# Substitutions in a minibinder against YbaB

A lone phenylalanine is the only aromatic residue in this largely helical site on YbaB, a DNA-binding protein from Micromonosporaceae. Around it lie aliphatic, polar and charged side chains, along with proline-rich loops.

Target sequence: MTSGGLPDFRQLTEHLSQLTADMQRTQEEFAAADVYGGSPDGLVRATMRSGKLAALTIDPTAMGQDSTRLAAQVLAAVQDCEVRSAELLMRRTGPMNQAMEKVIGEIASPPR

Starting minibinder, 76 residues: PSEAERIVRRASRRAERARGPQARAQVILAFEREVRRSRDGFSEADAELIREVLRRNFGFSPEYAKALFDELMRPA

Here is the predicted structure of the unmutated complex.
Amino acid sequence: MTSGGLPDFRQLTEHLSQLTADMQRTQEEFAAADVYGGSPDGLVRATMRSGKLAALTIDPTAMGQDSTRLAAQVLAAVQDCEVRSAELLMRRTGPMNQAMEKVIGEIASPPR
Amino acid sequence: PSEAERIVRRASRRAERARGPQARAQVILAFEREVRRSRDGFSEADAELIREVLRRNFGFSPEYAKALFDELMRPA
């Protein structure tokens, strides 16, 4: 006779434990990964690591632009890198967060 | 205070601070681990305190709380 139609708590907590271990590993991999972004003209490249700007490379030919135009290209490269970094993190962690929410919901009822 | 009381207090403090599903998951897993480690020494009053935490701090319905309590206290 199985327990009264409710999910096996041990099975749920074992699944939850696996998800948290996978999430930790994913977060460590993200923290170690280089993420690249570039300016529209391709002359500026930004590198982010752990959500922080780690490097900036400007092609020497870009140095012929006036300072306002160059600054705009640098900003665009950094913003591109920020977007790609956020997308990578979301892609890697989003499904695991959703799975955790589902398992937690099966373990617990909504509060009243 | 008994070990059950200490487990309940830790679980409650952790639950109040937990943000997002990963943190909530860790609270649940730590609670389960601590109860399993100590359950052989629980009195009937200790067991009731654990059951109440499942109901109040984790929001279980009474039937879910009973089922989870029975599973959690099952011999290894």

Every structure and outcome below was predicted by computation, and none was measured. Each round made two substitutions in the binder and was compared with the parent, the best design up to that point.

## Round 1: R to F at position 24, E to N at position 32

On the binder's helix 2, R24 formed a salt bridge with target E101, and E32 hydrogen-bonded to target T13. The pair was predicted to be very harmful. No reliable bound arrangement emerged, perhaps because phenylalanine cannot pair with a charge and asparagine has a shorter reach than glutamate.

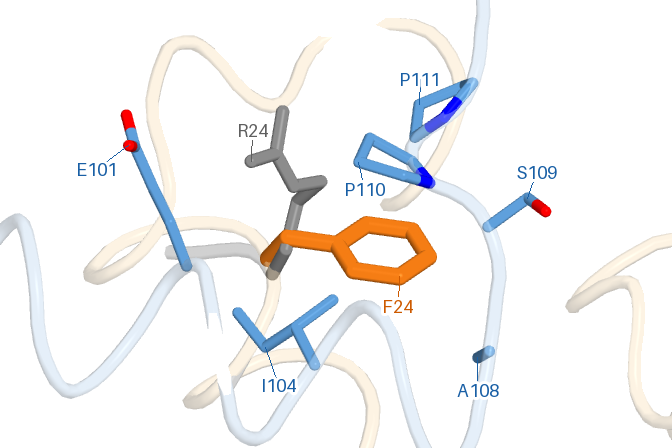
R to F at position 24 near target E101 and I104, with the old side chain gray, the new one orange and target residues blue. Throughout, dashed lines are the polar contacts of just the one model drawn; the text counts only contacts that most of the models share.

## Round 2: F to E at position 60, Y to V at position 64

The binder's loop residue F60 rested on target I107 and A108, while Y64, on helix 4, met target L6. Weaker binding was predicted, and the placement became uncertain. Removing both rings probably left these nonpolar residues poorly covered.

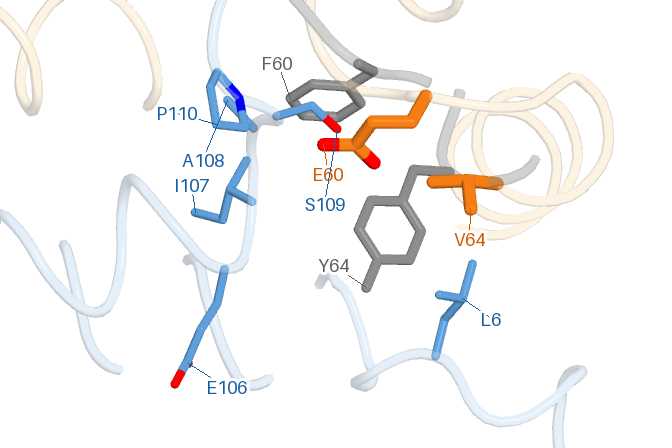
F to E at position 60 and Y to V at position 64, overlaid on the parent complex near target L6, I107 and A108.

## Round 3: P to S at position 21, L to Y at position 29

In helix 2, P21 lay against target N97, M100 and E101, and L29 against target T13, L16 and S17. The variant was expected to be a far weaker binder. It had no dependable fit: serine offers less packing surface, and tyrosine may have been too bulky.

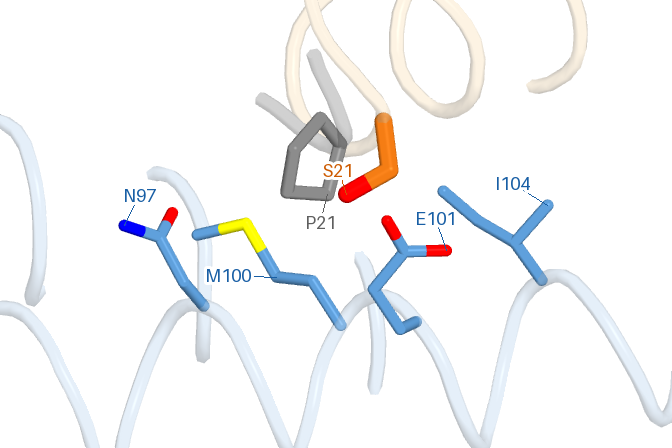
P to S at position 21, overlaid on the parent complex near target N97, M100 and E101.

## Round 4: Q to Y at position 22, E to Y at position 71

Binder Q22 touched target M23 and M100 and hydrogen-bonded to Q27. Binder E71, on helix 4, touched target F9 but sat near the like-charged D8. These substitutions were predicted to improve binding, and the variant became the parent.

Y22 lost the hydrogen bond but spread across target T20, M23, Q27 and M100, while Y71 lay against F9 and R10. Aromatic rings pack well on methionine, phenylalanine and arginine, and a likely charge repulsion was gone. Either tyrosine, or both, could account for the gain.

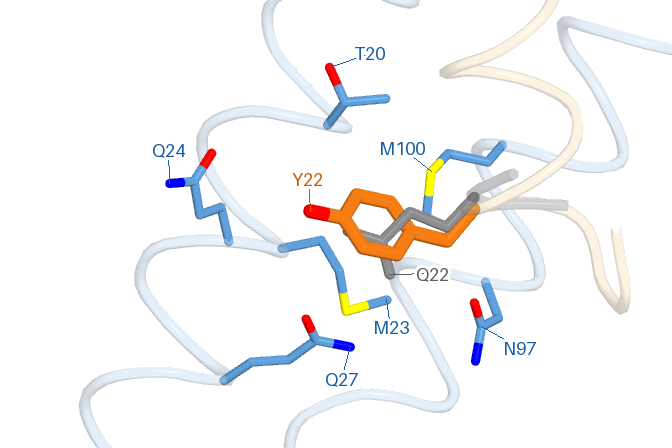
Q to Y at position 22 beside target T20, M23, Q27 and M100.

## Round 5: P to E at position 21, F to A at position 58

P21 sat against target N97, M100 and E101, whereas F58, on helix 3, only grazed target A108. Binding was predicted to be greatly impaired, with no convincing complex. The new glutamate may have repelled target E101, and losing the phenylalanine may have loosened the binder's own fold.

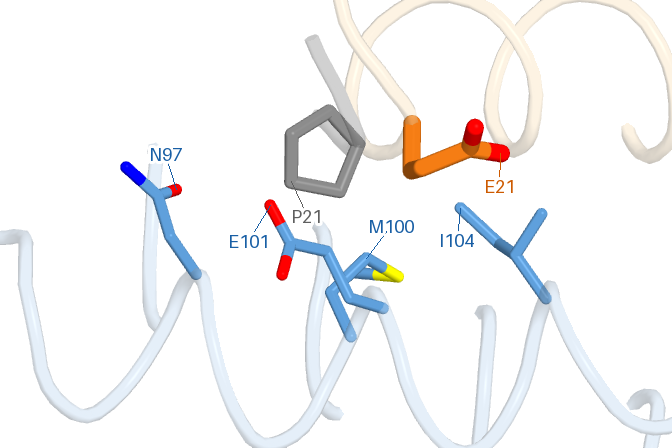
P to E at position 21 near target N97, M100 and E101.

## Round 6: E to F at position 32, Y to V at position 71

E32 contacted target T13, and Y71 covered target F9 and R10. This variant was predicted to bind much more weakly. Its position on the target was unresolved, possibly because valine could not span the tyrosine's partners or a ring crowded T13.

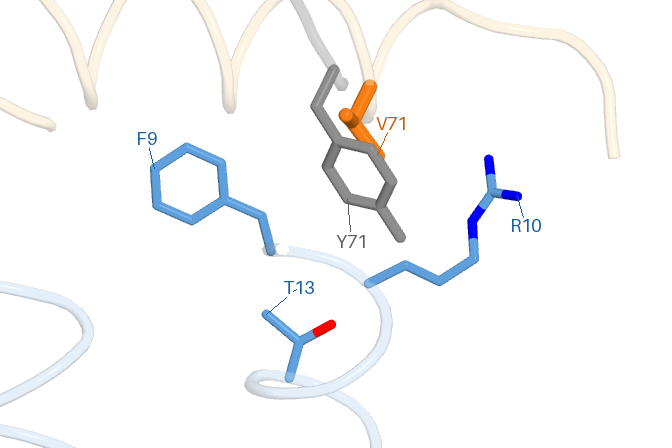
Y to V at position 71 near target F9, R10 and T13.

## Round 7: L to I at position 29, F to I at position 58

In this parent, L29 met target L16, S17 and T20, and F58 brushed target A108. The two isoleucines were predicted to be harmful.

I29 kept the same partners, while I58 had no lasting target contact. Binder F60 lost A108 and Y71 lost R10, although E32 gained F9 and S61 gained both a backbone hydrogen bond to I107 and contact with S109. This mixed rearrangement does not clearly explain the decline.

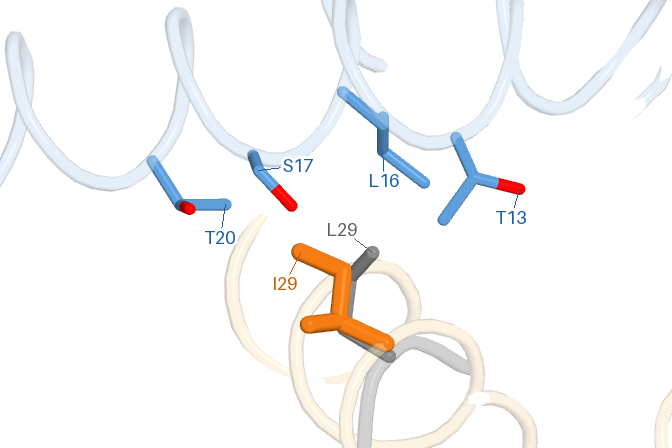
L to I at position 29 beside target L16, S17 and T20.

## Round 8: Y to R at position 22, L to E at position 29

Y22 covered the patch around target M23 and M100, and L29 leaned on target L16, S17 and T20. A far weaker binder was expected, and no trustworthy arrangement was found. Burying charges against methionine and leucine would probably cost favorable interactions with water.

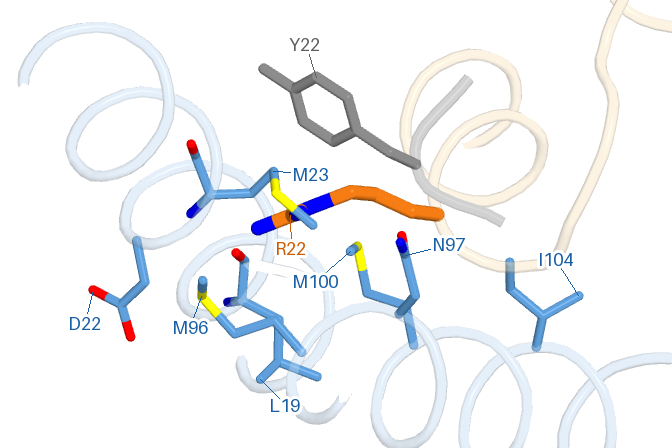
Y to R at position 22, overlaid on the parent complex near target M23 and M100.

## Round 9: A to Y at position 25, L to V at position 29

A25 and L29, one turn apart on helix 2, shared target L16. Replacing them was predicted to impair binding severely. The binder's placement was unclear, and tyrosine may have overfilled the space that held alanine's methyl group.

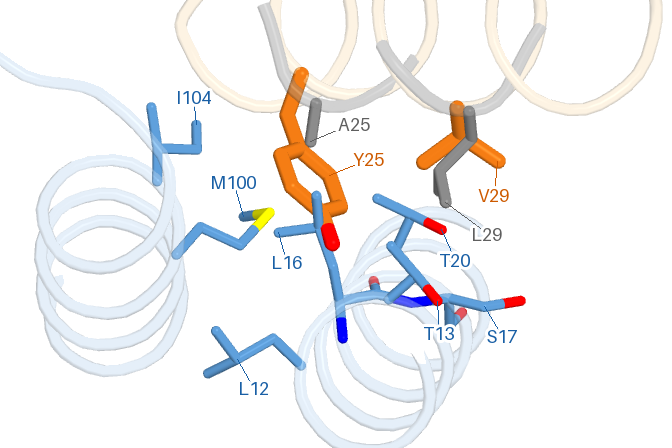
A to Y at position 25 and L to V at position 29, overlaid on the parent complex near target L16, S17 and T20.

## Round 10: A to Y at position 25, L to F at position 29

The same two contacts with target L16 were changed, now both to rings. Much weaker binding was again predicted, without a well-defined complex. The shared tyrosine was a plausible cause, but it was never tested alone.

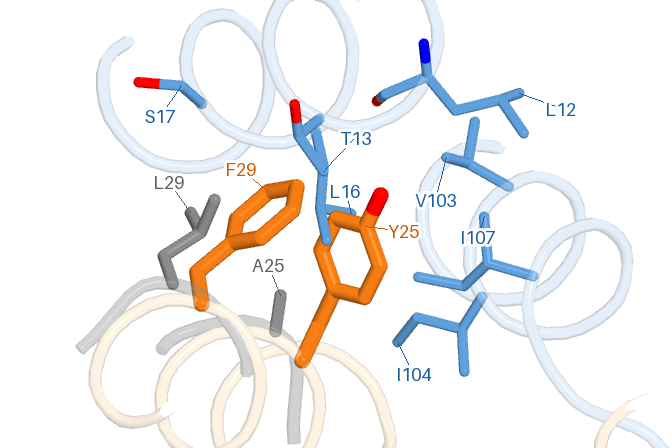
A to Y at position 25 and L to F at position 29, overlaid on the parent complex near target T13, L16 and S17.

## Round 11: Y to D at position 22, Y to L at position 71

The parent's Y22 lay on target M23 and M100, and its Y71 on target F9 and R10. The substitutions were predicted to be highly harmful, leaving the fit undetermined. Aspartate is a poor match for methionines, and leucine lacks a flat face for stacking.

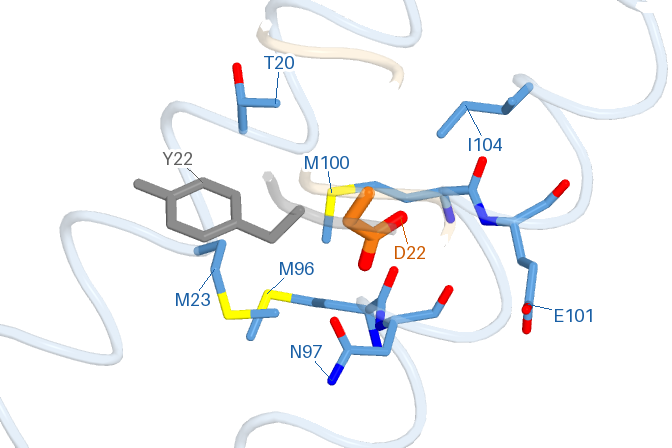
Y to D at position 22, overlaid on the parent complex near target T20, M23 and M100.

## Round 12: Y to F at position 64, Y to V at position 71

Y64 touched target L6 and P7, close to where Y71 met target F9 and R10. The result was expected to be a much weaker binder, and it could not be placed reliably. Position 64 lost only a hydroxyl, so suspicion fell on the valine, also present in round 6.

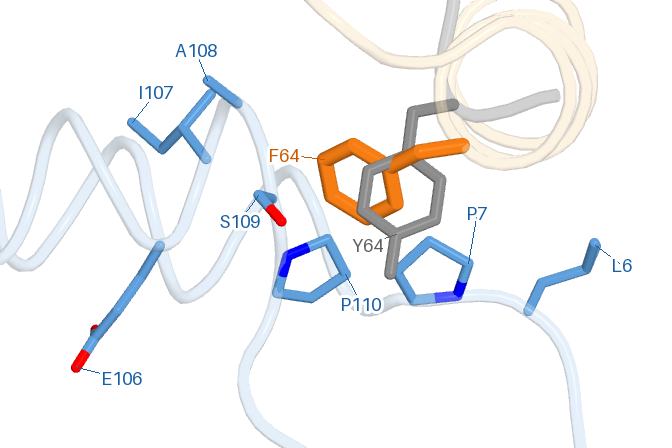
Y to F at position 64 near target L6 and P7.

## Round 13: Y to T at position 22, Y to Q at position 71

Neutral polar residues replaced the rings that covered target M23 and M100 at one end of the site and F9 and R10 at the other. Binding was predicted to weaken sharply, with no clear arrangement. Since no charge was added, lost packing surface seemed the likelier reason.

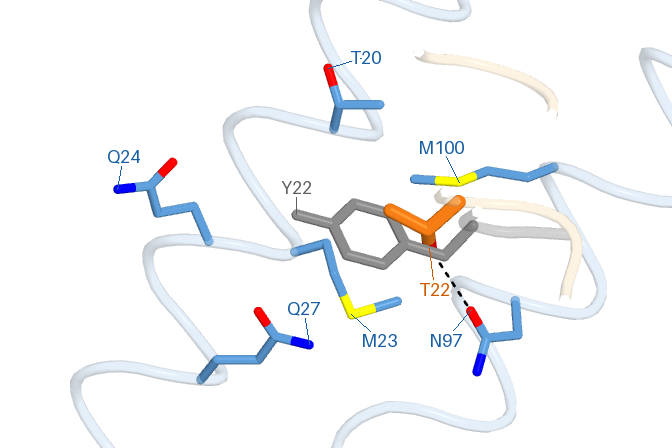
Y to T at position 22 near target T20, M23, Q27 and M100.

## Round 14: Y to E at position 22, F to I at position 60

Y22 contacted target T20, M23, Q27 and M100, and F60 contacted target I107 and A108. The prediction was for greatly impaired binding. No credible complex formed, perhaps because glutamate suited the methionines poorly or isoleucine covered less than the ring had.

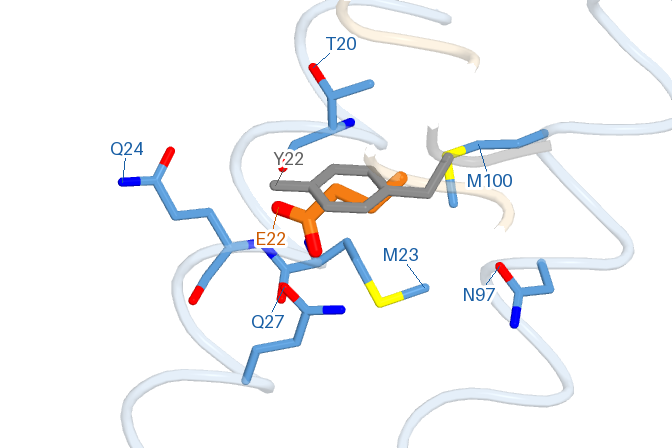
Y to E at position 22, overlaid on the parent complex near target M23, Q27 and M100.

## Round 15: L to W at position 29, E to D at position 32

L29 and E32 faced the target helix running from T13 to T20. Their replacements were predicted to be very harmful, and the bound position was in doubt. Tryptophan may have wedged the helices apart, or aspartate may have fallen short of T13.

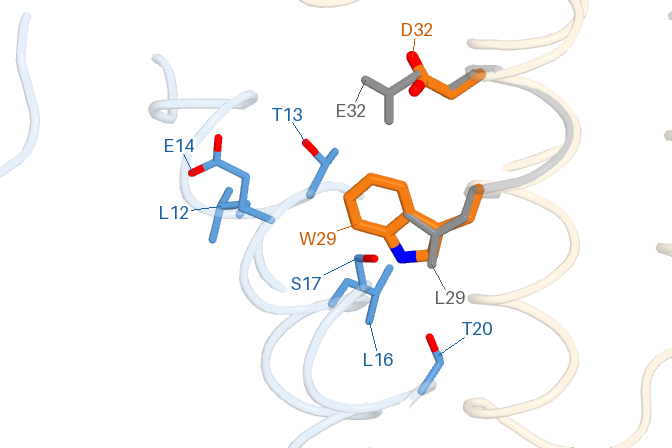
L to W at position 29 and E to D at position 32, overlaid on the parent complex near target T13, L16 and S17.

## Round 16: L to S at position 29, Y to W at position 71

L29 sat against target L16, S17 and T20, and Y71 against target F9 and R10. The variant was predicted to bind far more weakly, with no settled fit. Serine could have left a gap beside L16, so the larger ring could not be judged separately.

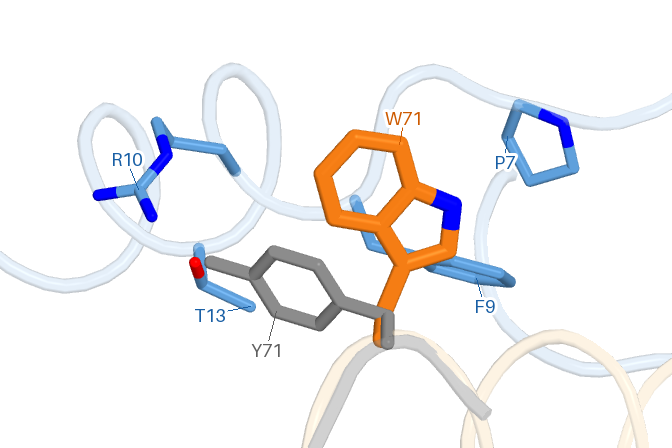
Y to W at position 71, overlaid on the parent complex near target F9 and R10.

## Round 17: S to P at position 61, Y to R at position 64

The loop residue S61 had no consistent target contact, and Y64 touched target L6 and P7. Tighter binding was predicted, so both substitutions were carried forward.

P61 just skimmed target A108. R64 lay along target P7, A108, S109 and P110 and hydrogen-bonded to the backbone of E106 and I107. Arginine can donate hydrogen bonds to the free carbonyls at the end of a helix, which probably helped here, although proline may also have stiffened the binder's loop.

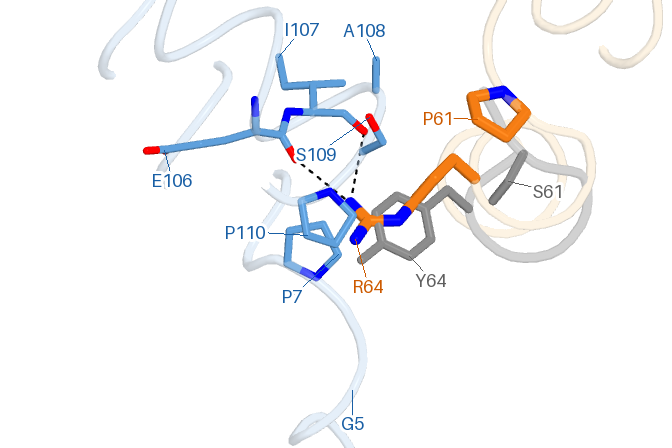
Y to R at position 64 and S to P at position 61 near target P7 and E106 through P110.

## Round 18: I to L at position 28, L to F at position 68

I28, on helix 2, contacted target I104, and L68, on helix 4, contacted target F9. The pair was predicted to be helpful and joined the parent.

L28 met target I107 instead, while F68 reached F9, T13 and I107, plausibly filling the space between two target helices. Binder R24 traded contact with I104 for a restored salt bridge to E101, and L29 lost T20. The two substitutions' contributions could not be separated.

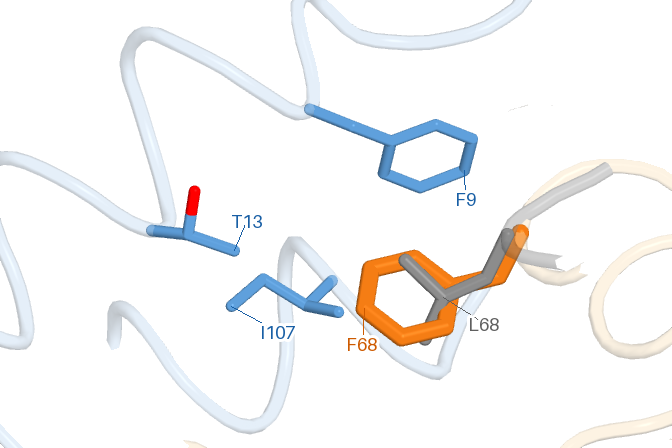
L to F at position 68 among target F9, T13 and I107.

## Round 19: F to E at position 60, R to E at position 64

F60 rested on target I107 and A108. By now R64 also touched target F9, and it hydrogen-bonded to the backbone of E106, I107 and S109. The two glutamates were expected to make a far weaker binder.

E60 held no stable contact, and E64 only brushed target P110. Binder A67 also lost L6, and F68 lost T13. A carboxylate cannot donate hydrogen bonds to carbonyls and suits nonpolar surfaces poorly, which likely explained the losses.

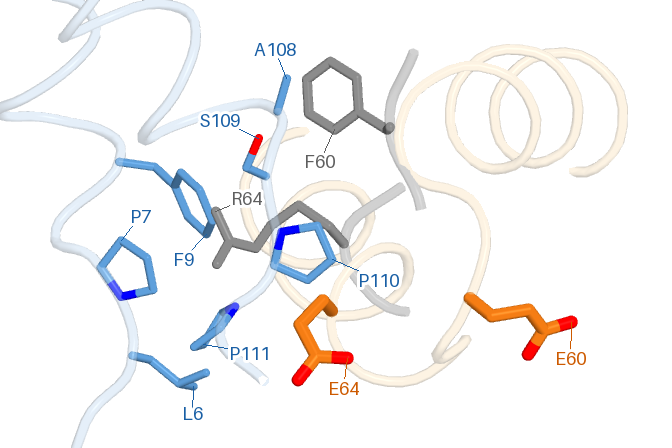
R to E at position 64 and F to E at position 60 near target F9, A108, S109 and P110.

## What this target wants from a binder

The best design came from round 18 and carried Y22, L28, P61, R64, F68 and Y71. It was predicted to bind far more tightly than the starting design, with a confidently modelled interface.

Final sequence: PSEAERIVRRASRRAERARGPYARAQVLLAFEREVRRSRDGFSEADAELIREVLRRNFGFPPERAKAFFDYLMRPA

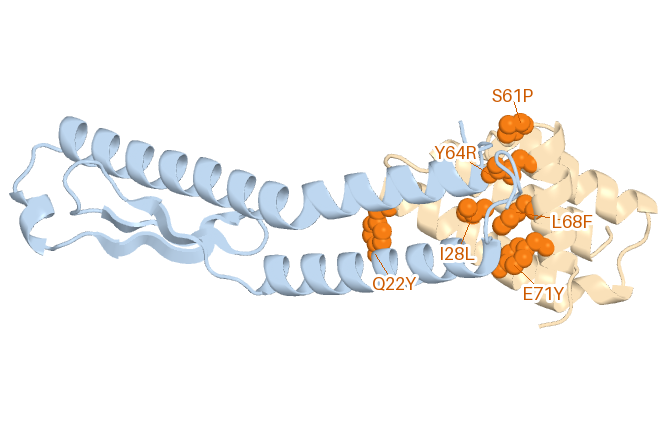
The whole final complex, with the target pale blue, the binder pale orange and side chains that differ from the start as orange spheres.

The predictions favored aromatic cover on the target's nonpolar patches: binder Y22 over M23 and M100, F60 on I107 and A108, and F68 and Y71 around F9. In the final model, Y71 also hydrogen-bonded to target T13. At position 64 they favored a long hydrogen-bond donor, arginine, against the target backbone of E106, I107 and S109.

Along helix 2, they favored compact, mostly nonpolar residues: P21 against target M100, A25 and L29 against L16, and L28 against I107. Binder R24 paired with target E101, and E32 stayed beside T13.

The predictions argued against acidic residues at positions 21, 22, 29, 60 and 64, against rings at 25 and 29, and against giving up either Y22 or Y71. Every replacement of L29, even isoleucine, accompanied weaker predicted binding. Because substitutions always came in pairs, each preference for a single position remains an inference.